# Mutational analysis of a minibinder against an Alicyclobacillus FAD-dependent monooxygenase

The target was an FAD-dependent monooxygenase from Alicyclobacillus.

Target sequence: MKLGIVGAGVAGLAAALACARAGIAYELLDRAAQPLAGGVALTLWPNALRALCDLGVDVRGAGWAPIEEGDTADMRGRTLYRLPLSWMEARFGFLPVCVRRADLLRQMHSAAGSPRIERCEVGLSLIHI

Starting binder sequence: SREGAPRFIEIDPDDPRFANIVLETADGELVHVRAEVLEPTPSEWKFRATAEGRPVIVSLRLR

Computed backbone of the complex, before any changes:
């Protein structure tokens, strides 16, 4: 049985990584001409960093910036909660990080064994857009 | 807060006015929260979101 994974984004590559580790055959499809390219940044938090590490993805190297402060405030600017970053680092061995999306996707793709990404000419499924 | 720890936050590549925040609860379930991106700078991300039915501003600062 062979799974079809539509979208070579973070979710699709995570599914591909899981399939590769489980020995499940899959196909990876994307409609973009350059699916692993993109300048949008994202943040990864200690639970996600641990999970990626366990799947063979090491994002601690190049191209990441630690988040060193964070808070939640009400609409009047009163701080309700501060991120316990020192505790996170001591407890989990990670700070949350900002990474370039393309760098993360390329690392996940490599960890999955560099599967072929089939160009998908889906007519922008009118049901799902 | 007890609603869960963030797993990742992604500015929506199809609509960068919004971010998708994925939280992991203590039970291991994933909760998706959609938040409005407020004008980010290279050193700070801000979101308008809802926490427990109330509007909040979430700020993350990079150094």
């Amino acid at each position: 049985m062979k799974l079809g994974i539509v979208g070579a984004g973070v979710a699709g590559l995570a599914a591909a990584l899981a399939c590769a580790r489980a020995g499940i055959a899959y196909e990876l499809l994307d409609r973009a001409a350059q699916p692993l390219a993109g300048g949008v940044a994202l943040t990864l938090w200690p639970n996600a960093l641990r999970a990626l590490c366990d799947l063979g993805v090491d994002v601690r190297g190049a191209g990441w910036a630690p988040i060193e402060e964070g808070d939640t405030a009400d609409m009047r600017g009163r701080t309700l909660y501060r991120l316990p970053l020192s505790w996170m680092e001591a407890r989990f061995g990670f700070l949350p990080v900002c990474v370039r999306r393309a760098d993360l996707l390329r690392q996940m793709h490599s960890a999955a064994g560099s599967p072929r990404i089939e160009r998908c000419e889906v007519g922008l499924s009118l049901i799902h857009i | 807060s007890r609603e869960g720890a963030p797993r990742f936050i992604e500015i929506d590549p199809d609509d960068p006015r919004f971010a998708n925040i994925v939280l992991e609860t203590a039970d291991g379930e994933l909760v998706h929260v959609r938040a409005e991106v407020l004008e980010p700078t290279p050193s700070e991300w801000k979101f308008r979101a809802t926490a427990e039915g109330r509007p909040v501003i979430v700020s993350l600062r990079l150094r």

All structures and changes in binding described here were computational predictions, and none was checked by experiment.

## Round 1. Ser1→Arg, Arg7→Met and Glu24→Leu

In the starting binder, Arg7 formed a backbone hydrogen bond with target Trp45 and rested against target Asn47 and Ala48. Binder Glu24 hydrogen-bonded to the same Asn47, while Ser1 had no consistent partner. Mutating all three left predicted affinity essentially unchanged, and the starting design was retained. Met7 only grazed the target, and neither Arg1 nor Leu24 engaged it, suggesting that the original contacts were dispensable or their loss was offset.

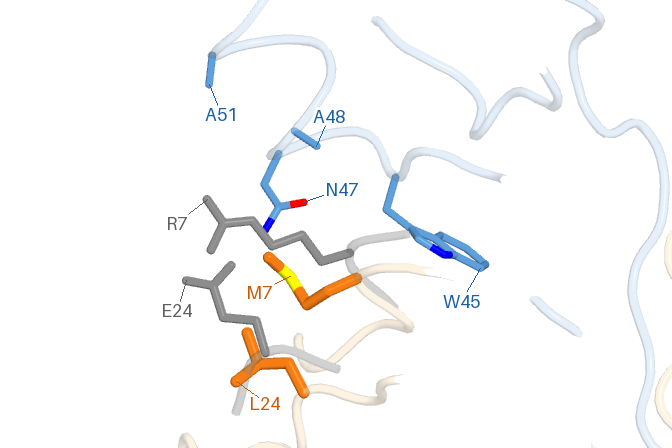
Arg7→Met and Glu24→Leu near target Trp45, Asn47 and Ala48, with old side chains gray, new ones orange and target residues blue. In every panel, a dashed line is a polar contact in that particular model; only those that persist from model to model count as bonds in the text.

## Round 2. Arg7→Leu

Binder Arg7, which touched target Trp45, Asn47 and Ala48, was replaced on its own. Predicted affinity was far lower, and the mutation was set aside. The variant could not be placed reliably on the target, so no contacts were available to explain the drop.

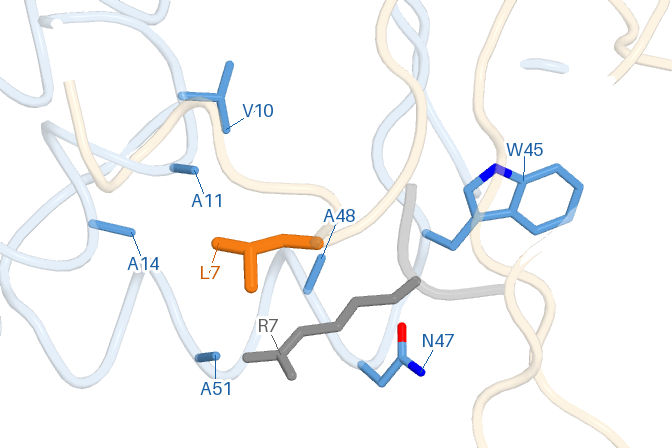
Arg7→Leu superimposed on the earlier design's pose, near target Trp45, Asn47 and Ala48.

## Round 3. Arg7→Leu, Phe18→Tyr and Pro40→Phe

The same replacement of binder Arg7 was combined with mutations of Phe18 and Pro40, neither of which had a persistent target contact. This combination gave higher predicted affinity and became the best design so far.

Leu7 made a backbone hydrogen bond to target Trp45, Tyr18 stayed out of the interface, and Phe40 lay against target Val40 and Ala41. Binder Pro6 also reached target Leu83. An aromatic ring covering two small nonpolar residues was a plausible source of the gain, although this round did not separate the contributions.

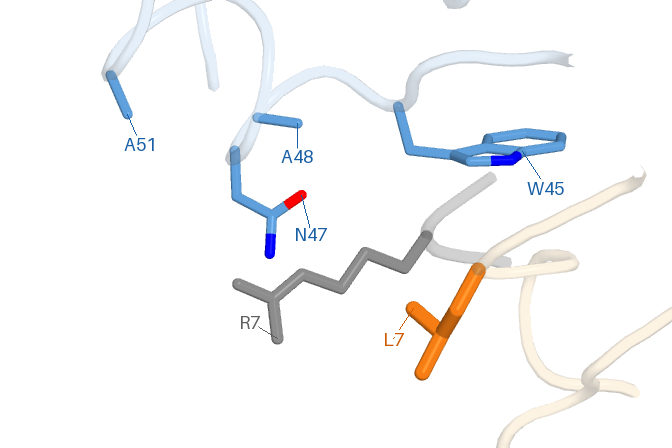
Arg7→Leu beside target Trp45, Asn47, Ala48 and Ala51.

## Round 4. Gly4→Leu, Glu29→Arg and Val56→Ile

Of these binder residues, only Val56 had a regular partner, target Thr72. Predicted affinity rose, and all three mutations were carried forward. Ile56 stayed against that threonine, Leu4 added a backbone hydrogen bond to it, and binder Pro6 gained contact with target Tyr81. Arg29 found no partner. The binder's first strand may have become better seated, but no single mutation could be credited.

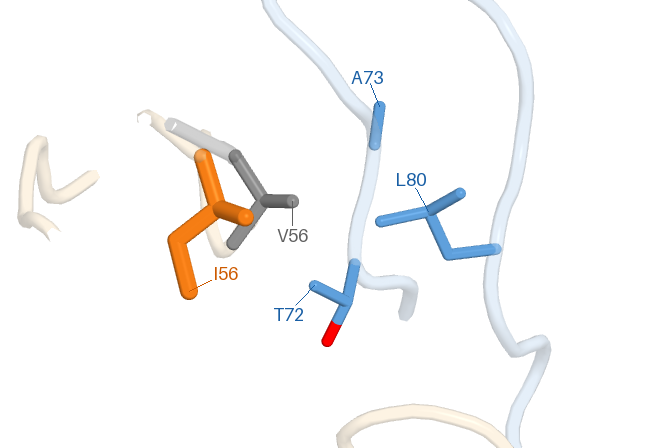
Val56→Ile with target Thr72, Ala73 and Leu80.

## Round 5. Glu10→Pro, Val58→Ala and Leu62→His

Binder Glu10 touched target Leu42 and formed a salt bridge with target Arg101. Binder Val58 brushed target Asp71 and Thr72, and binder Leu62 sat against target Ile67 and Cys98. The triple mutant had much lower predicted affinity than the best design so far and was discarded. No dependable binding arrangement emerged. Proline may have distorted the first strand, or polar histidine may have suited the nonpolar patch poorly.

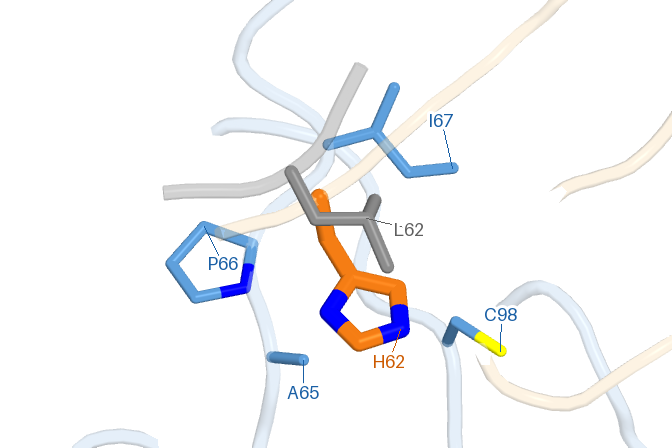
Leu62→His with target Ala65, Pro66, Ile67 and Cys98.

## Round 6. Glu3→Leu, Leu60→Gln and Arg61→Asp

Binder Glu3 lightly touched target Leu80 and Tyr81, and binder Leu60 rested on target Ile67. Binder Arg61 paired with the backbone of target Glu68 and Glu69 and formed a salt bridge with the latter. Predicted affinity fell steeply, and the mutations were dropped. The variant's position on the target was uncertain. Aspartate beside two glutamates could have caused repulsion, and glutamine could have weakened a hydrophobic contact.

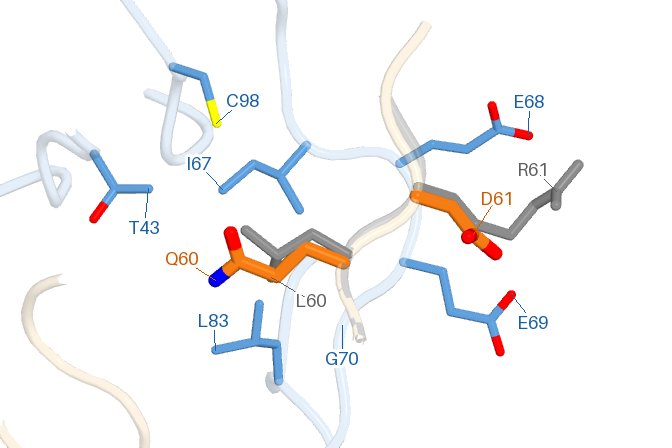
Arg61→Asp and Leu60→Gln near target Ile67, Glu68 and Glu69.

## Round 7. Ile9→Leu

Ile9, in the binder's first strand, met target Thr43 through both packing and backbone hydrogen bonds. With its isomer in place, predicted affinity was lower, so isoleucine was kept. Leu9 preserved those interactions, but binder Phe8 lost contact with target Leu42, as did binder Trp45 with target Thr43. Beta-branched isoleucine favors strand conformations and may have held the neighboring side chains in better positions.

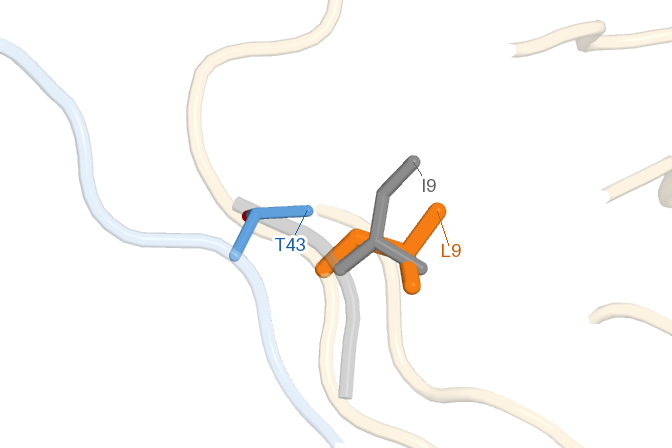
Ile9→Leu beside target Thr43.

## Round 8. Pro16→Glu

Pro16, in a binder loop, made only glancing contact with target Val40. The mutation raised predicted affinity and was incorporated into the best design so far. Glu16 packed more fully against that valine and binder Glu3 settled onto target Tyr81, while binder Glu10 lost its salt bridge to target Arg101. Removing the proline ring may have let the loop adjust, with glutamate's methylene groups supplying nonpolar contact.

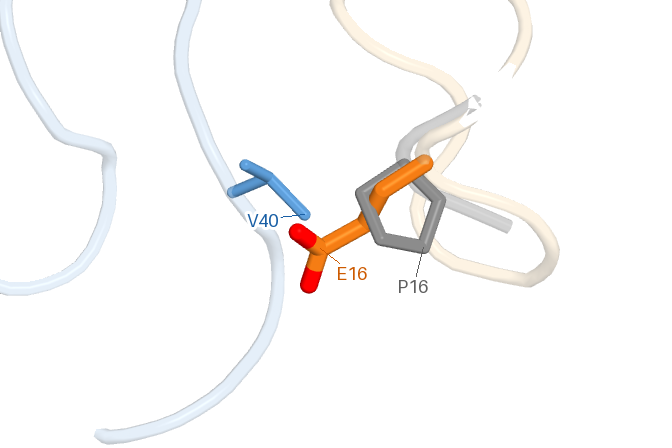
Pro16→Glu beside target Val40.

## Round 9. Phe40→Ala

Binder Phe40 covered target Val40, Ala41 and Arg100. Trimming it to a methyl group lowered predicted affinity sharply, and phenylalanine was retained. Ala40 had no lasting target contact, and binder Glu3, Ile11 and Leu62 lost their packing against target Tyr81, Ala41 and Ala65, respectively. This single mutation isolated the ring's importance and suggested that it also steadied distant parts of the interface.

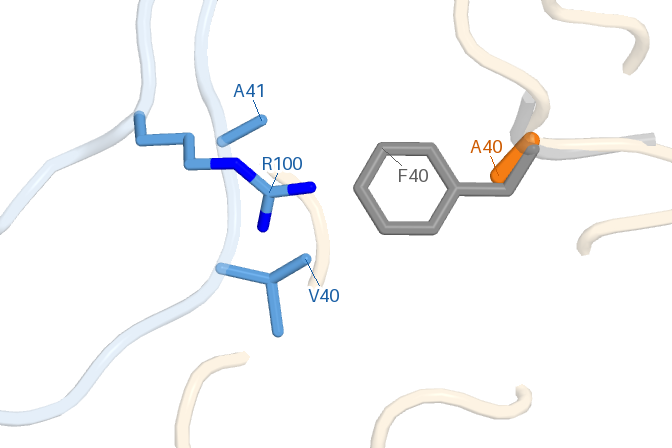
Phe40→Ala with target Val40, Ala41 and Arg100.

## Round 10. Phe8→Ser, Ile57→Ser and Arg63→Tyr

Binder Phe8 lay against target Leu42, and binder Ile57 touched target Met75 while pairing with the backbone of target Ala73. Binder Arg63 contacted target Pro66 and formed a salt bridge with target Glu68. Lower predicted affinity followed, and the set was not kept.

Ser8 only skimmed the target, and Ser57 retained just its backbone bond. Tyr63 kept a backbone bond to target Pro66 and added contact with target Ile67, but gave up the salt bridge. Lost hydrophobic packing, lost charge pairing or both could have been responsible.

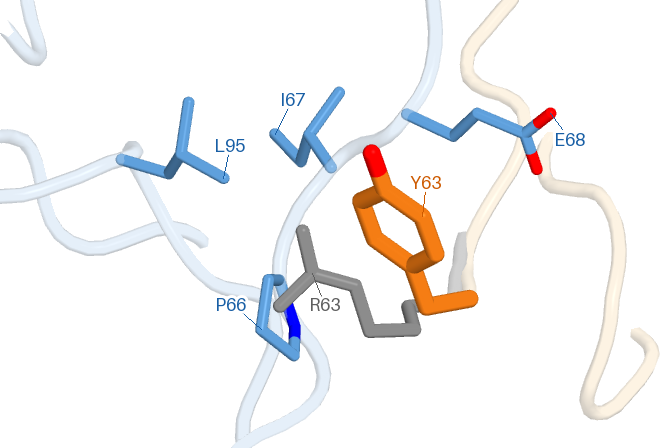
Arg63→Tyr with target Pro66, Ile67, Glu68 and Leu95.

## Round 11. Ile9→Met, Ile11→Leu and Ile57→Leu

These binder isoleucines lay along target strands: Ile9 at target Thr43, Ile11 at target Val40 and Ala41, and Ile57 at target Ala73 and Met75. Predicted affinity was far lower after their replacement, and all three isoleucines were retained.

The backbone hydrogen bonds survived, and binder Val58 gained contact with target Thr72. However, packing was lost between binder residues 11, 45 and 56 and target Ala41, Leu42 and Thr72, respectively. As in round 7, beta-branched shape seemed to matter beyond hydrophobicity, although the individual effects were unresolved.

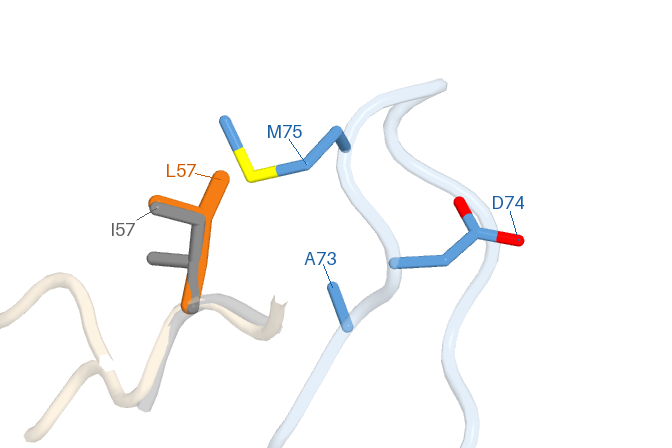
Ile57→Leu with target Ala73, Asp74 and Met75.

## Round 12. Phe40→Asn, Lys46→Glu and Val58→Ile

Binder Phe40 rested on target Val40, Ala41 and Arg100. Binder Lys46 had no regular partner, and binder Val58 grazed target Asp71 and Thr72. The variant showed a large fall in predicted affinity and was rejected. Asn40 and Glu46 did not engage the target, Ile58 remained marginal, and binder Ile11 lost its packing against target Ala41. Given round 9, the missing ring was the likeliest cause.

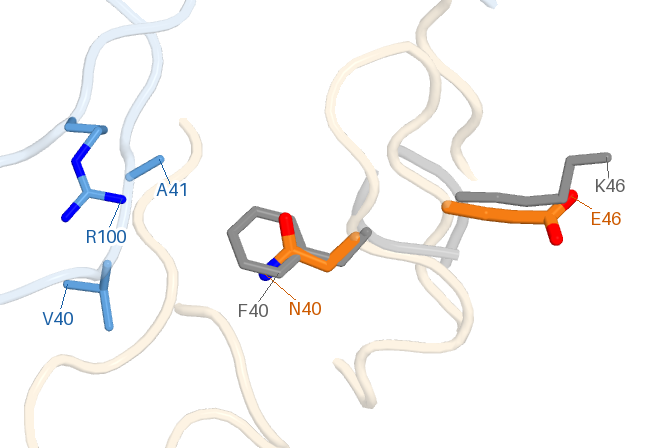
Phe40→Asn and Lys46→Glu, shown with target Val40, Ala41 and Arg100.

## Round 13. Phe40→Val

Valine replaced the binder ring that covered target Val40, Ala41 and Arg100. Predicted affinity declined, so Phe40 stayed. The new valine made no sustained target contact, and binder Pro6 separated from target Leu83. The penalty was smaller than with alanine, but all three shorter replacements failed to reach this patch, suggesting that side-chain size was important.

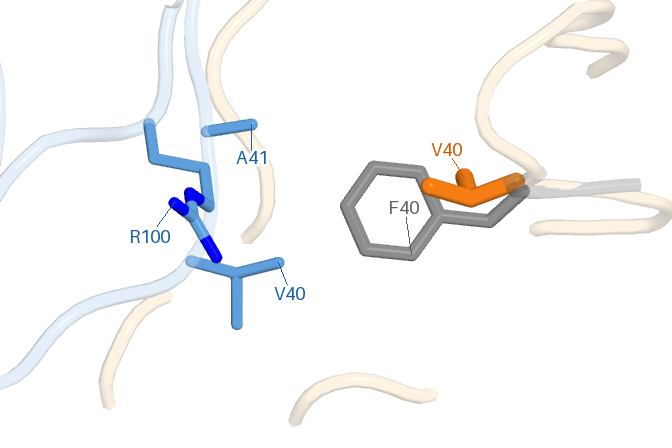
Binder Phe40→Val with target Val40, Ala41 and Arg100.

## Round 14. Glu10→Asp

Binder Glu10, which leaned on target Leu42, was shortened by one methylene group. The result was lower predicted affinity, and the mutation was not adopted. Asp10 kept that contact and even restored the salt bridge to target Arg101, so the contacts did not explain the loss. Aspartate's weak preference for strands was one possible reason.

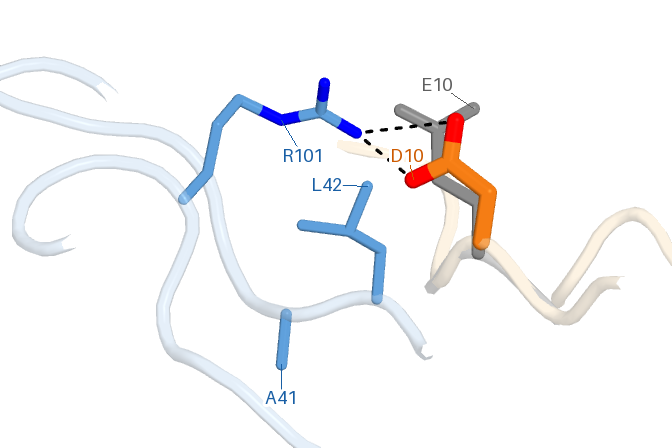
Glu10→Asp with target Ala41, Leu42 and Arg101.

## Round 15. Arg2→Asn, Arg54→Gln and Pro55→Glu

Binder Arg2 touched target Leu80 and lay near the like charge of target Arg78. Binder Arg54 brushed the same leucine, and binder Pro55 sat against target Met75. Predicted affinity was about the same, and the best design so far stood. Asn2 removed the charge conflict but loosened its contact, Gln54 remained peripheral, and Glu55 still met the methionine. These positions appeared tolerant, unless opposing effects canceled.

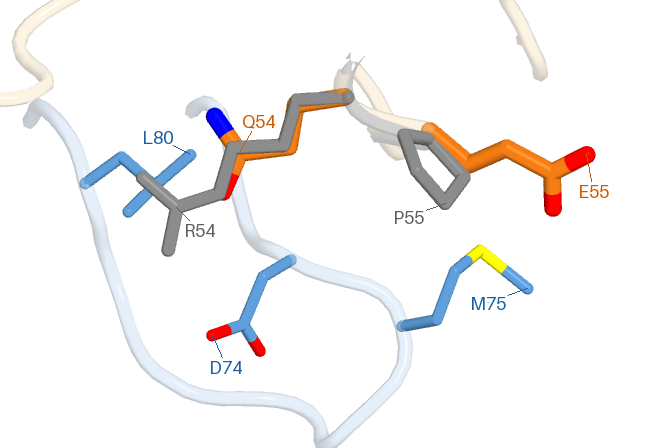
Pro55→Glu and Arg54→Gln with target Asp74, Met75 and Leu80.

## Round 16. Arg2→Lys, Ala5→Asp and Ser59→Gln

Binder Arg2 and Ala5 contacted target Leu80 and Tyr81, respectively, and binder Ser59 paired with the backbone of target Asp71. Together the mutations lowered predicted affinity and were left out. Lys2 shifted to target Tyr81, Asp5 added a hydrogen bond to it, and Gln59 kept the backbone pairing. These contacts offered no clear cause, although stripping water from a carboxylate may have cost more than the new bond returned.

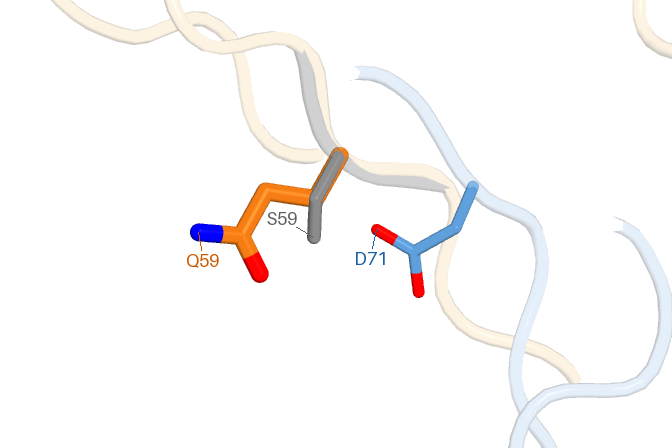
Ser59→Gln beside target Asp71.

## Round 17. Leu62→Met

Binder Leu62 occupied a patch formed by target Ala65, Ile67 and Cys98. Predicted affinity held roughly level with methionine, and leucine was kept. Met62 preserved these contacts and added target Pro66, while binder Arg2 replaced Glu3 against target Tyr81. The patch seemed to accept either nonpolar side chain.

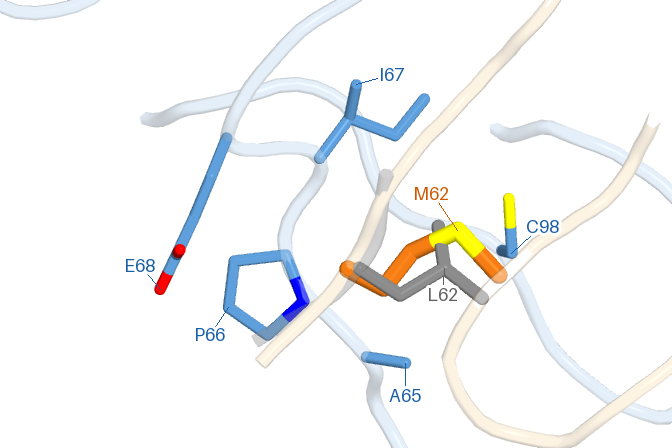
Leu62→Met with target Ala65, Pro66, Ile67 and Cys98.

## Final design and target preferences

The best design overall came from round 8 and had far higher predicted affinity than the starting binder. It carried Gly4→Leu, Arg7→Leu, Pro16→Glu, Phe18→Tyr, Glu29→Arg, Pro40→Phe and Val56→Ile.

Final binder sequence: SRELAPLFIEIDPDDERYANIVLETADGRLVHVRAEVLEFTPSEWKFRATAEGRPIIVSLRLR

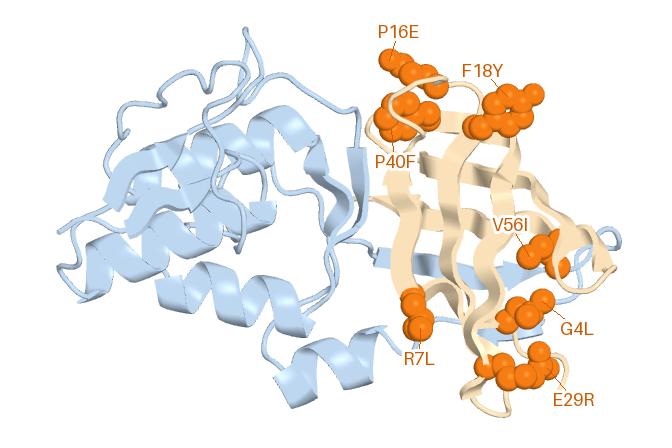
The final complex, with the target pale blue, the binder pale orange and side chains that differ from the start as orange spheres.

The predictions favored a binder that paired two strands with the target backbone. Binder Ile9 and Ile11 bonded to target Thr43 and Ala41, while binder residues 57, 59, 61 and 63 ran along the target from Ala73 to Pro66. Single mutations supported a large aromatic side chain at binder position 40, isoleucine over leucine at 9, glutamate over aspartate at 10 and glutamate over proline at 16. Leucine and methionine served similarly at 62.

Combined mutations suggested, less firmly, hydrophobic residues at binder positions 8 and 60, isoleucine at 11 and 57, and arginine at 61 and 63 opposite target Glu69 and Glu68. The predictions disfavored shrinking binder Phe40 and replacing the strand isoleucines, along with combinations that put polar groups on nonpolar patches or an acid beside the target's glutamates. An added hydrogen bond or salt bridge did not by itself ensure higher predicted affinity.